Student: The target is a DUF4304 domain-containing protein from unclassified Candidatus Saccharibacteria.

Target sequence: MQSYEEVAREVDGIVDSMGEHIDGNIKKIVIALRMAGFPTSSSCEGHTNWGLPYPWVEVYALEQEGVAWKKTNNLERKKMQSFIEDFNKSHKANHHLLLQNIGIFGAFRLQNVTWDQNAEADLDKLLDYQKEMDSFAEFIFQKLEANN

Starting minibinder: MSLYEKLKNASNVDTMPAIYLLSEILEEEGLTEKAMFRIAEKVAEELAEAMVEAKKEGKTKKEVSDILAAISREDMKELIDKVAEKYGIKAED

Backbone model:
């Protein structure tokens, strides 16, 4: 298993097709998920003035192409759902975290709100959601450290 | 560039409106899972190329996100049909 420093360096080096790095307020959970073995793809810290008003991290569970994509997606989602359930048991979380399946792709998103194209932006909620993502990341770090 | 590489390097631009629309249309078409995945992969490649081109034209992430959110159902259907024809993807694949 890679160290935090190794994964953080890799995450800091990720540049998207538009030349942008991963957002600062989503970076911690991206690192934690990669350390836990989840193949993250795109992510966002959330915005009040464009896009979605909540943070999200997309996991693309690609092991096999073609007809196996639903099975691969389901296996990775079950793994992450278990982390969320453990987090909720061990902390006084707000219990917003959910997994949003992305249709026919072998992908899903960790986020705080069910997808809604017309979601109304609220800065206080956005900050609370970002805090919940950070708390989940810290839980994952502690869990991984205890197993090493 | 494979679908995985495109998604791994994807912008934090919100692609969700376009992805949901694509998924809804493909699930309605009566295609095999293999055909749906193949078409979705090629459509995602087309959208990724459009995002790179928009960046070269100086568009911001907000502008690109708004463009993706504005894709109509009719435009998406046309893109799906074009991709299926271009790559010879049949309903029974």
């Amino acid at each position: 298993m890679q160290s935090y420093e190794e994964v953080a360096r890799e995450v800091d080096g990720i540049v998207d097709s538009m030349g942008e790095h991963i957002d600062g307020n989503i970076k911690k959970i991206v690192i934690a998920l990669r350390m836990a073995g989840f193949p993250t793809s795109s992510s966002c810290e959330g915005h009040t003035n464009w896009g979605l008003p909540y943070p999200w991290v997309e996991v693309y569970a690609l092991e096999q192409e073609g007809v196996a994509w639903k099975k691969t997606n389901n296996l990775e989602r079950k793994k992450m759902q278990s982390f969320i359930e453990d987090f909720n048991k061990s902390h006084k979380a707000n219990h917003h975290l959910l997994l949003q399946n992305i249709g026919i792709f072998g992908a899903f998103r960790l986020q705080n709100v069910t997808w809604d194209q017309n979601a109304e932006a609220d800065l206080d909620k956005l900050l609370d959601y970002q805090k919940e993502m950070d708390s989940f990341a810290e839980f994952i770090f502690q869990k991984l450290e205890a197993n090493n | 560039m494979s679908l995985y590489e495109k998604l791994k390097n994807a912008s934090n631009v919100d692609t969700m409106p376009a992805i949901y629309l694509l998924s809804e249309i493909l699930e309605e078409e009566g295609l095999t899972e293999k055909a749906m995945f193949r078409i979705a992969e090629k459509v995602a490649e087309e959208l990724a190329e459009a995002m790179v081109e928009a960046k070269k034209e100086g568009k911001t992430k907000k502008e690109v996100s708004d463009i993706l959110a504005a894709i109509s159902r009719e435009d998406m259907k046309e893109l799906i049909d074009k991709v299926a024809e271009k790559y010879g993807i049949k309903a029974e694949d």

Tutor: Every structure and binding effect here is a computer prediction, not a measurement.

Student: What does L3V do to the binder?

Tutor: Predicted binding is unchanged, so the starting design stays. In the first helix, L3 rests against target F105, while the shorter valine finds no steady partner. That contact seems dispensable.

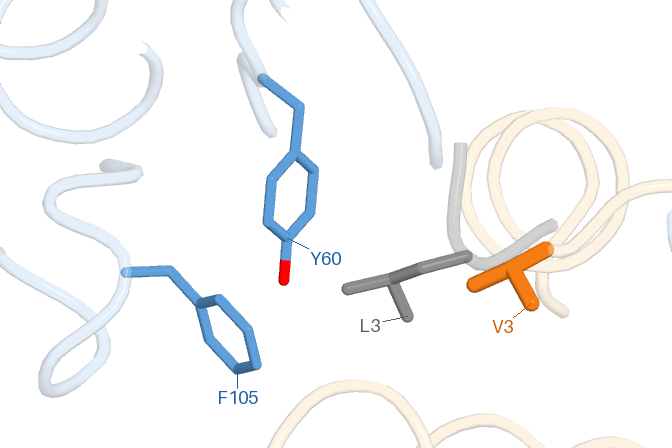
L3V beside target Y60 and F105, with the old side chain gray, the new one orange and target residues blue. Only one of the repeated predictions is pictured each time, with dashes for its possible hydrogen bonds; some don't hold up in repeat predictions, and the text doesn't count them.

Student: And L3R?

Tutor: It also ranks about the same and is not kept. Arginine likewise gives up target F105, again suggesting that this side chain contributes little.

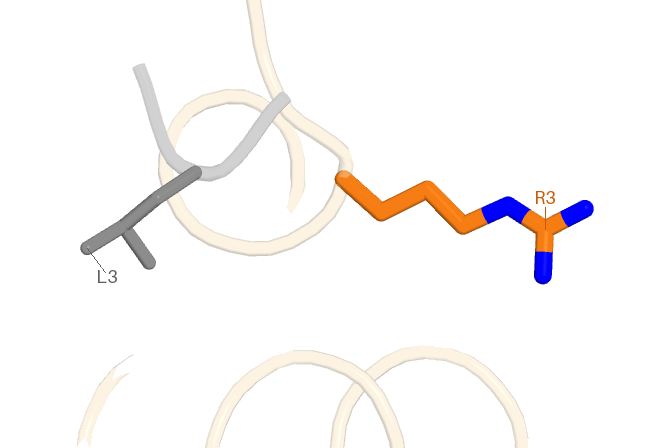
L3R, with the old binder laid onto the new pose and no target residue close enough to draw.

Student: What about N12S?

Tutor: This variant is predicted to bind better and becomes the best design so far. In the loop after helix 1, serine keeps asparagine's hydrogen bond to target D23 and adds a backbone-to-backbone bond with target S43. A smaller side chain may let the two backbones approach.

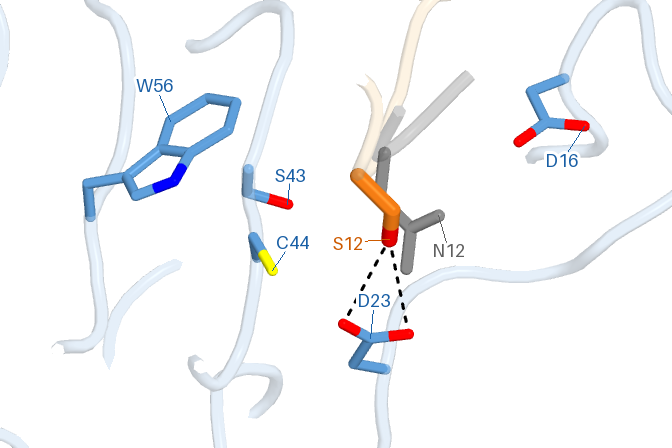
N12S among target D16, D23, S43, C44 and W56.

Student: How does adding Y4R/S11T compare?

Tutor: Predicted binding is unchanged, and the pair is set aside. Binder Y4 lies against target P39, T40, S41, Y60 and L62, whereas arginine holds no steady contact. In the loop, T11 still touches target D16 but loses the hydrogen bond to target S43. The contacts don't explain why these losses cost so little.

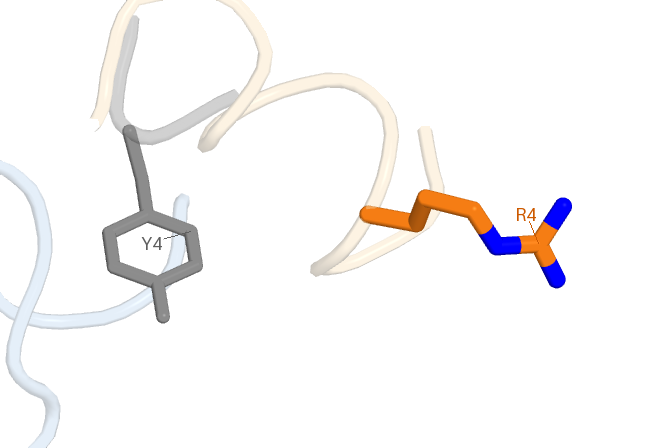
Y4R, with the old binder laid onto the new pose and no target residue within drawing range.

Student: What happens with K62L?

Tutor: It ranks worse and is dropped. Both side chains lie against target W50 from helix 4. Lysine's positive charge may suit that aromatic ring better, though the contacts alone don't establish this.

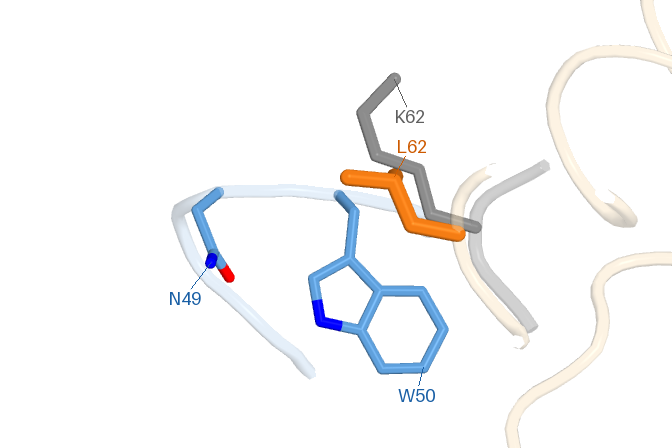
K62L beside target N49 and W50.

Student: And D14L/K59R?

Tutor: Predicted binding is greatly reduced, with no reliable pose, so neither is kept. Binder D14 forms a salt bridge with target R109 and a hydrogen bond with target W115, both impossible for leucine's side chain. Binder K59, in another loop, only grazes target M18. Losing aspartate is the likelier cause, but it isn't isolated.

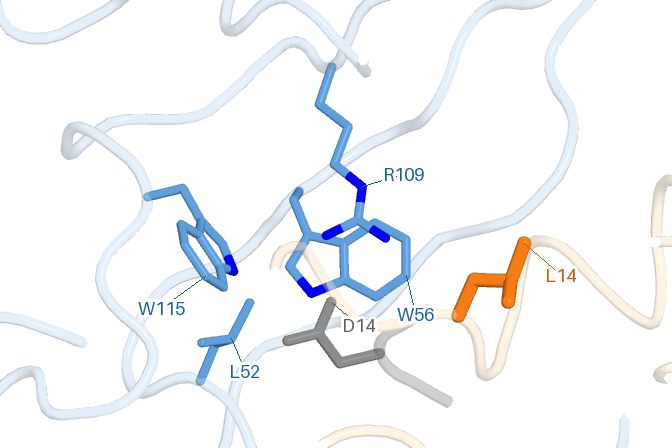
D14L laid onto the earlier design's pose, with target L52, W56, R109 and W115.

Student: How about M51L/K61Y?

Tutor: The pair underperforms in silico and is discarded. In helix 4, tyrosine preserves K61's packing against target M18, E20 and W50 but loses its salt bridges to target D16 and E20. That acidic patch probably prefers a positive charge, although M51L also removes a faint helix 3 contact with target S17 and M18.

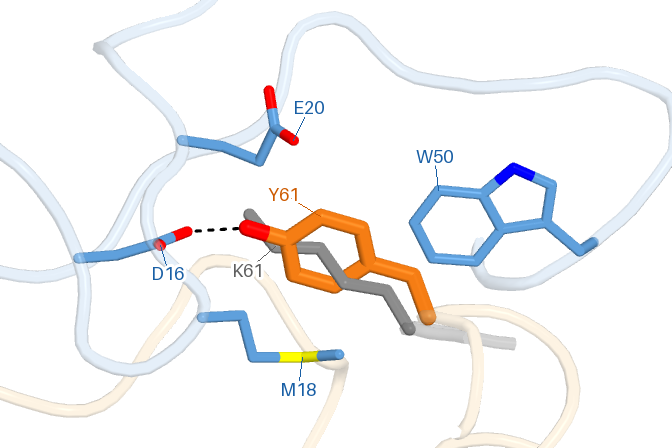
K61Y with target D16, M18, E20 and W50.

Student: What does L7M/V52H do?

Tutor: It ranks about the same and isn't adopted. Methionine reproduces L7's packing on target Y60 and its backbone hydrogen bond to target S42. In helix 3, histidine merely brushes target S17, as valine does.

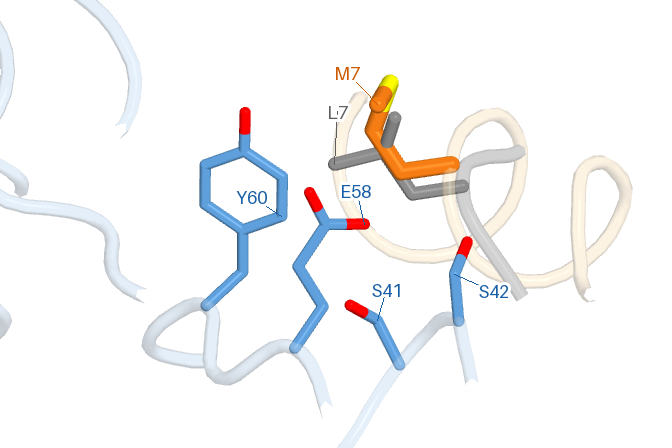
L7M near target S41, S42, E58 and Y60.

Student: And F37P/A69S?

Tutor: This variant is predicted to bind more weakly and is dropped, its pose uncertain. Binder F37 nestles against target W69, K70 and F105. Proline removes that aromatic ring and may distort helix 3. In helix 4, A69 hardly reaches target Q117, but its mutation could contribute too.

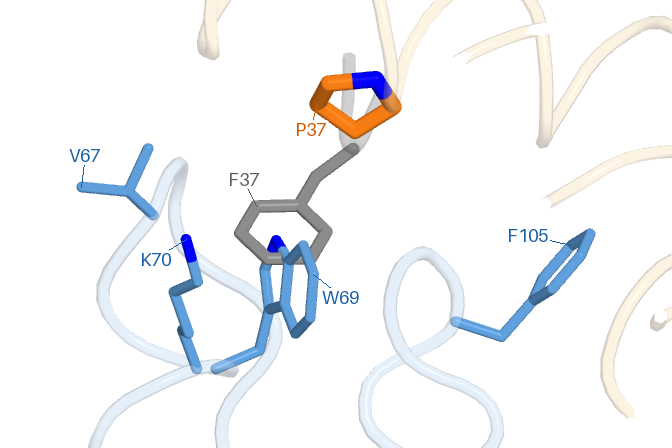
F37P with target V67, W69, K70 and F105.

Student: What about Y4R/S11T/K55H?

Tutor: It ranks better, and all three carry forward. R4 again loses tyrosine's contacts, while T11 now hydrogen-bonds to target D16. In helix 3, H55 keeps lysine's packing on target M18 but loses the hydrogen bond to its backbone. Since Y4R/S11T alone is neutral, K55H makes the difference in this combination, perhaps by letting the binder's loop settle differently: binder A10 gains a backbone bond to target S42, and binder V13 meets target M18.

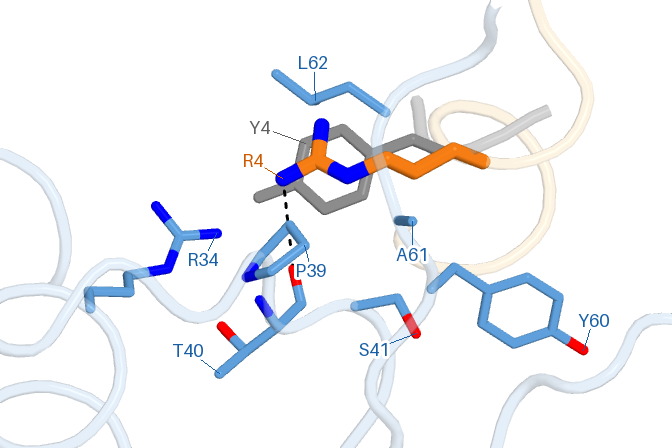
Y4R with target R34, P39, T40, S41, Y60, A61 and L62.

Student: How does Y20K/E41K fare?

Tutor: Predicted binding is improved, making this the best design so far. In helix 2, K20 retains only target W115, giving up tyrosine's hydrogen bonds to target Q100 and N101. In helix 3, E41 has no steady partner, whereas K41 forms a salt bridge with target E63. The charge reversal plausibly drives the gain, but neither mutation appears alone.

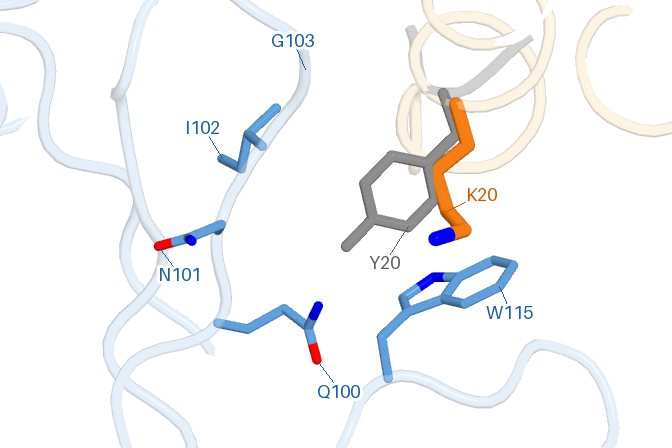
Y20K with target Q100, N101, I102, G103 and W115.

Student: And M16Y?

Tutor: Predicted binding is unchanged, so methionine stays. From helix 2, both residues press against target I102 and W115. Tyrosine swaps packing on target R109 for a hydrogen bond to the backbone of target N101, apparently an even trade.

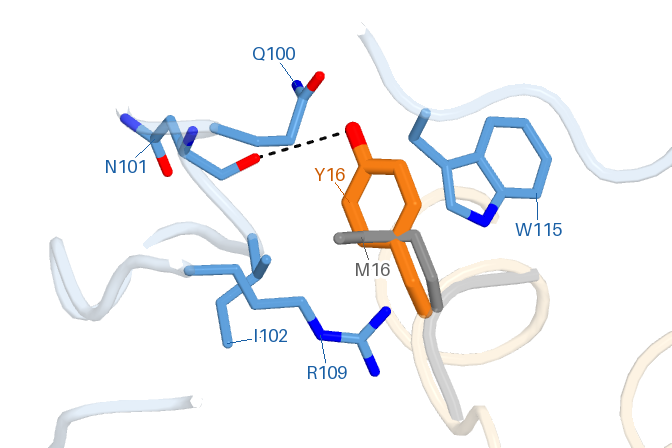
M16Y among target Q100, N101, I102, R109 and W115.

Student: What does N9E do?

Tutor: It ranks about level and is left out. At the end of helix 1, N9 touches target D16 and makes backbone hydrogen bonds with target S17, while glutamate only skims both. The contacts don't explain this tolerance.

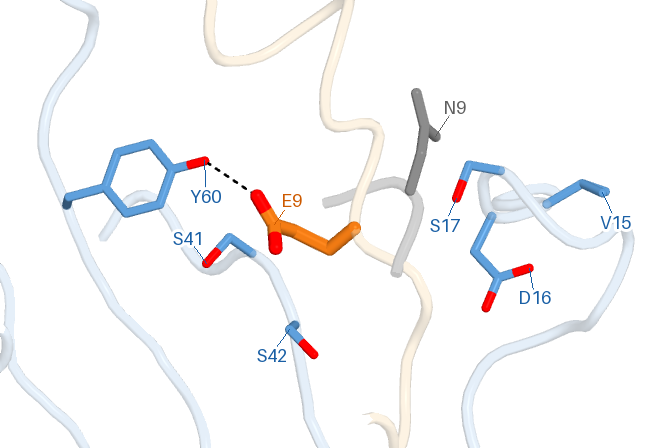
N9E near target V15, D16, S17, S41, S42 and Y60.

Student: What about S12D/D14F?

Tutor: It is predicted to bind far worse, lacks a dependable pose and is rejected. Aspartate at binder position 12 would put a negative charge near target D23, serine's hydrogen-bond partner. Phenylalanine cannot replace D14's polar bonds to target R109 and W115. Either mutation could be responsible.

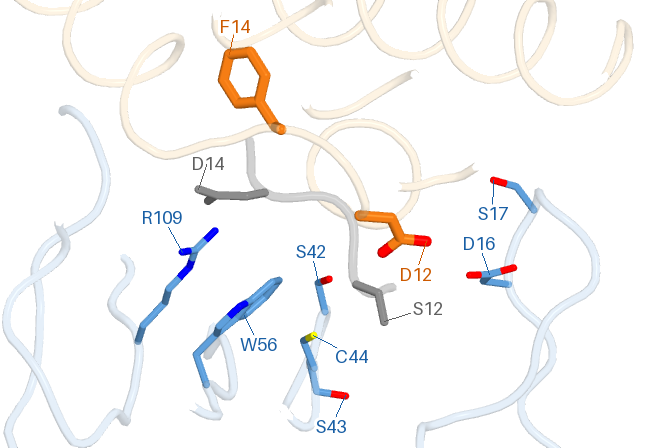
S12D/D14F laid onto the earlier design's pose, with target D16, S17, S42, S43, C44, W56 and R109.

Student: And K8P/A10V?

Tutor: This pair outperforms the best design so far in silico and is kept. In helix 1, proline loses K8's contact with target S41 but removes a positive charge near target R34. In the loop, valine packs against target M18, where alanine scarcely touches the target. Less repulsion, more hydrophobic contact or both may help.

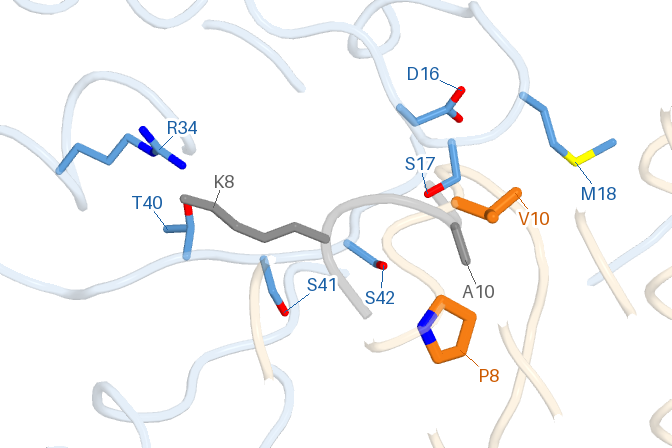
K8P/A10V with target D16, S17, M18, R34, T40, S41 and S42.

Student: What happens with S12I?

Tutor: Predicted binding is sharply reduced, so serine stays. Isoleucine loses the hydrogen bonds to target D23 and S43 and the packing on target C44, and binder residues 9 to 11 lose contacts too. A bulky, branched side chain probably cannot fit here and displaces the loop.

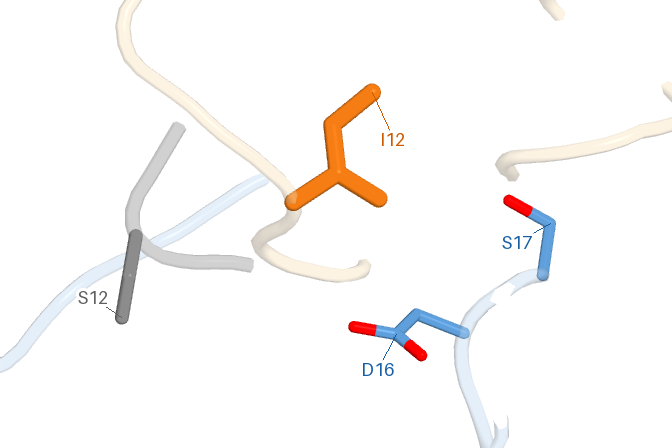
S12I near target D16 and S17, with the old binder laid onto the new pose.

Student: How about P8M?

Tutor: It is predicted to bind more tightly and carries forward. Proline has no steady partner, while methionine reaches target I14 and S41, plausibly adding packing without restoring lysine's charge. Binder R4 also gains contacts with target T40 and S41. Binder S12 loses its bond to target D23, so that bond appears nonessential.

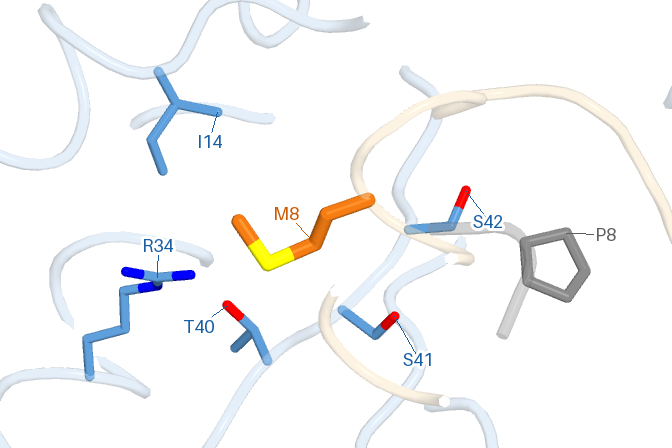
P8M with target I14, R34, T40, S41 and S42, the old binder laid onto the new pose.

Student: And F37L/K41Y?

Tutor: Predicted binding is unchanged, and neither is kept. Leucine covers the same target residues as F37: G66, V67, K70, I104 and F105. Y41 trades the salt bridge with target E63 for packing on target Q64 and W69, while binder E33 regains a salt bridge to target K70. These changes may balance.

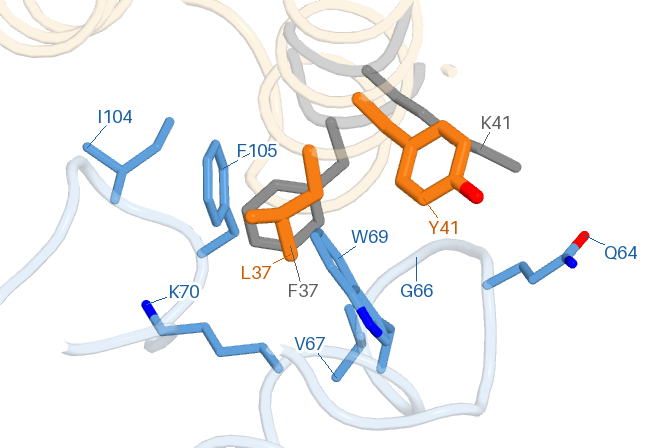
F37L/K41Y with target Q64, G66, V67, W69, K70, I104 and F105.

Student: Which design ranks best overall?

Tutor: The one carrying Y4R/K8M/A10V/S11T/N12S/Y20K/E41K/K55H. It is predicted to bind far better than the start, with a confidently modelled interface.

Final sequence: MSLREKLMNVTSVDTMPAIKLLSEILEEEGLTEKAMFRIAKKVAEELAEAMVEAHKEGKTKKEVSDILAAISREDMKELIDKVAEKYGIKAED

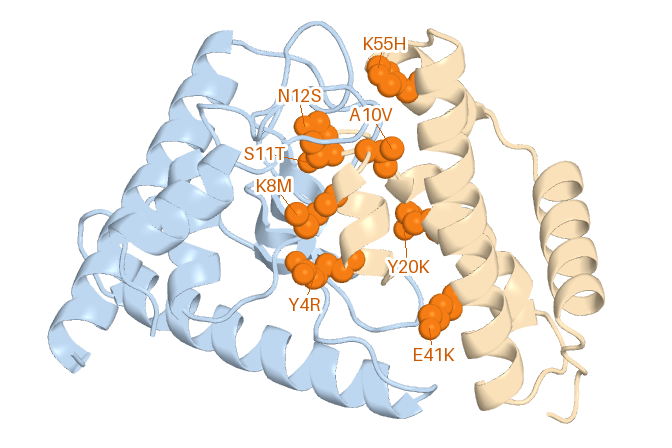
The final complex, with the target pale blue, the binder pale orange and side chains that differ from the start as orange spheres.

Student: So what does this target want from a binder?

Tutor: The predictions favor a closely fitted binder loop, with a small serine at 12 against target S42, S43 and C44, and aspartate at 14 facing target R109 and W115. They favor hydrophobic packing around it: binder M8 on target I14, V10 on target M18, methionine or tyrosine at 16 on target I102 and W115, and phenylalanine or leucine at 37 on target I104 and F105. Histidine at 55 suits target M18, at least alongside binder R4 and T11. Lysines are favored at 61 beside target D16 and E20, and at 62 on target W50. Lysine at 41 complements target E63 but seems replaceable.

They argue against isoleucine at 12 and leucine at 62. Less certainly, because these mutations come in pairs, they disfavor aspartate at 12, hydrophobic residues at 14, proline at 37 and losing the charge at 61.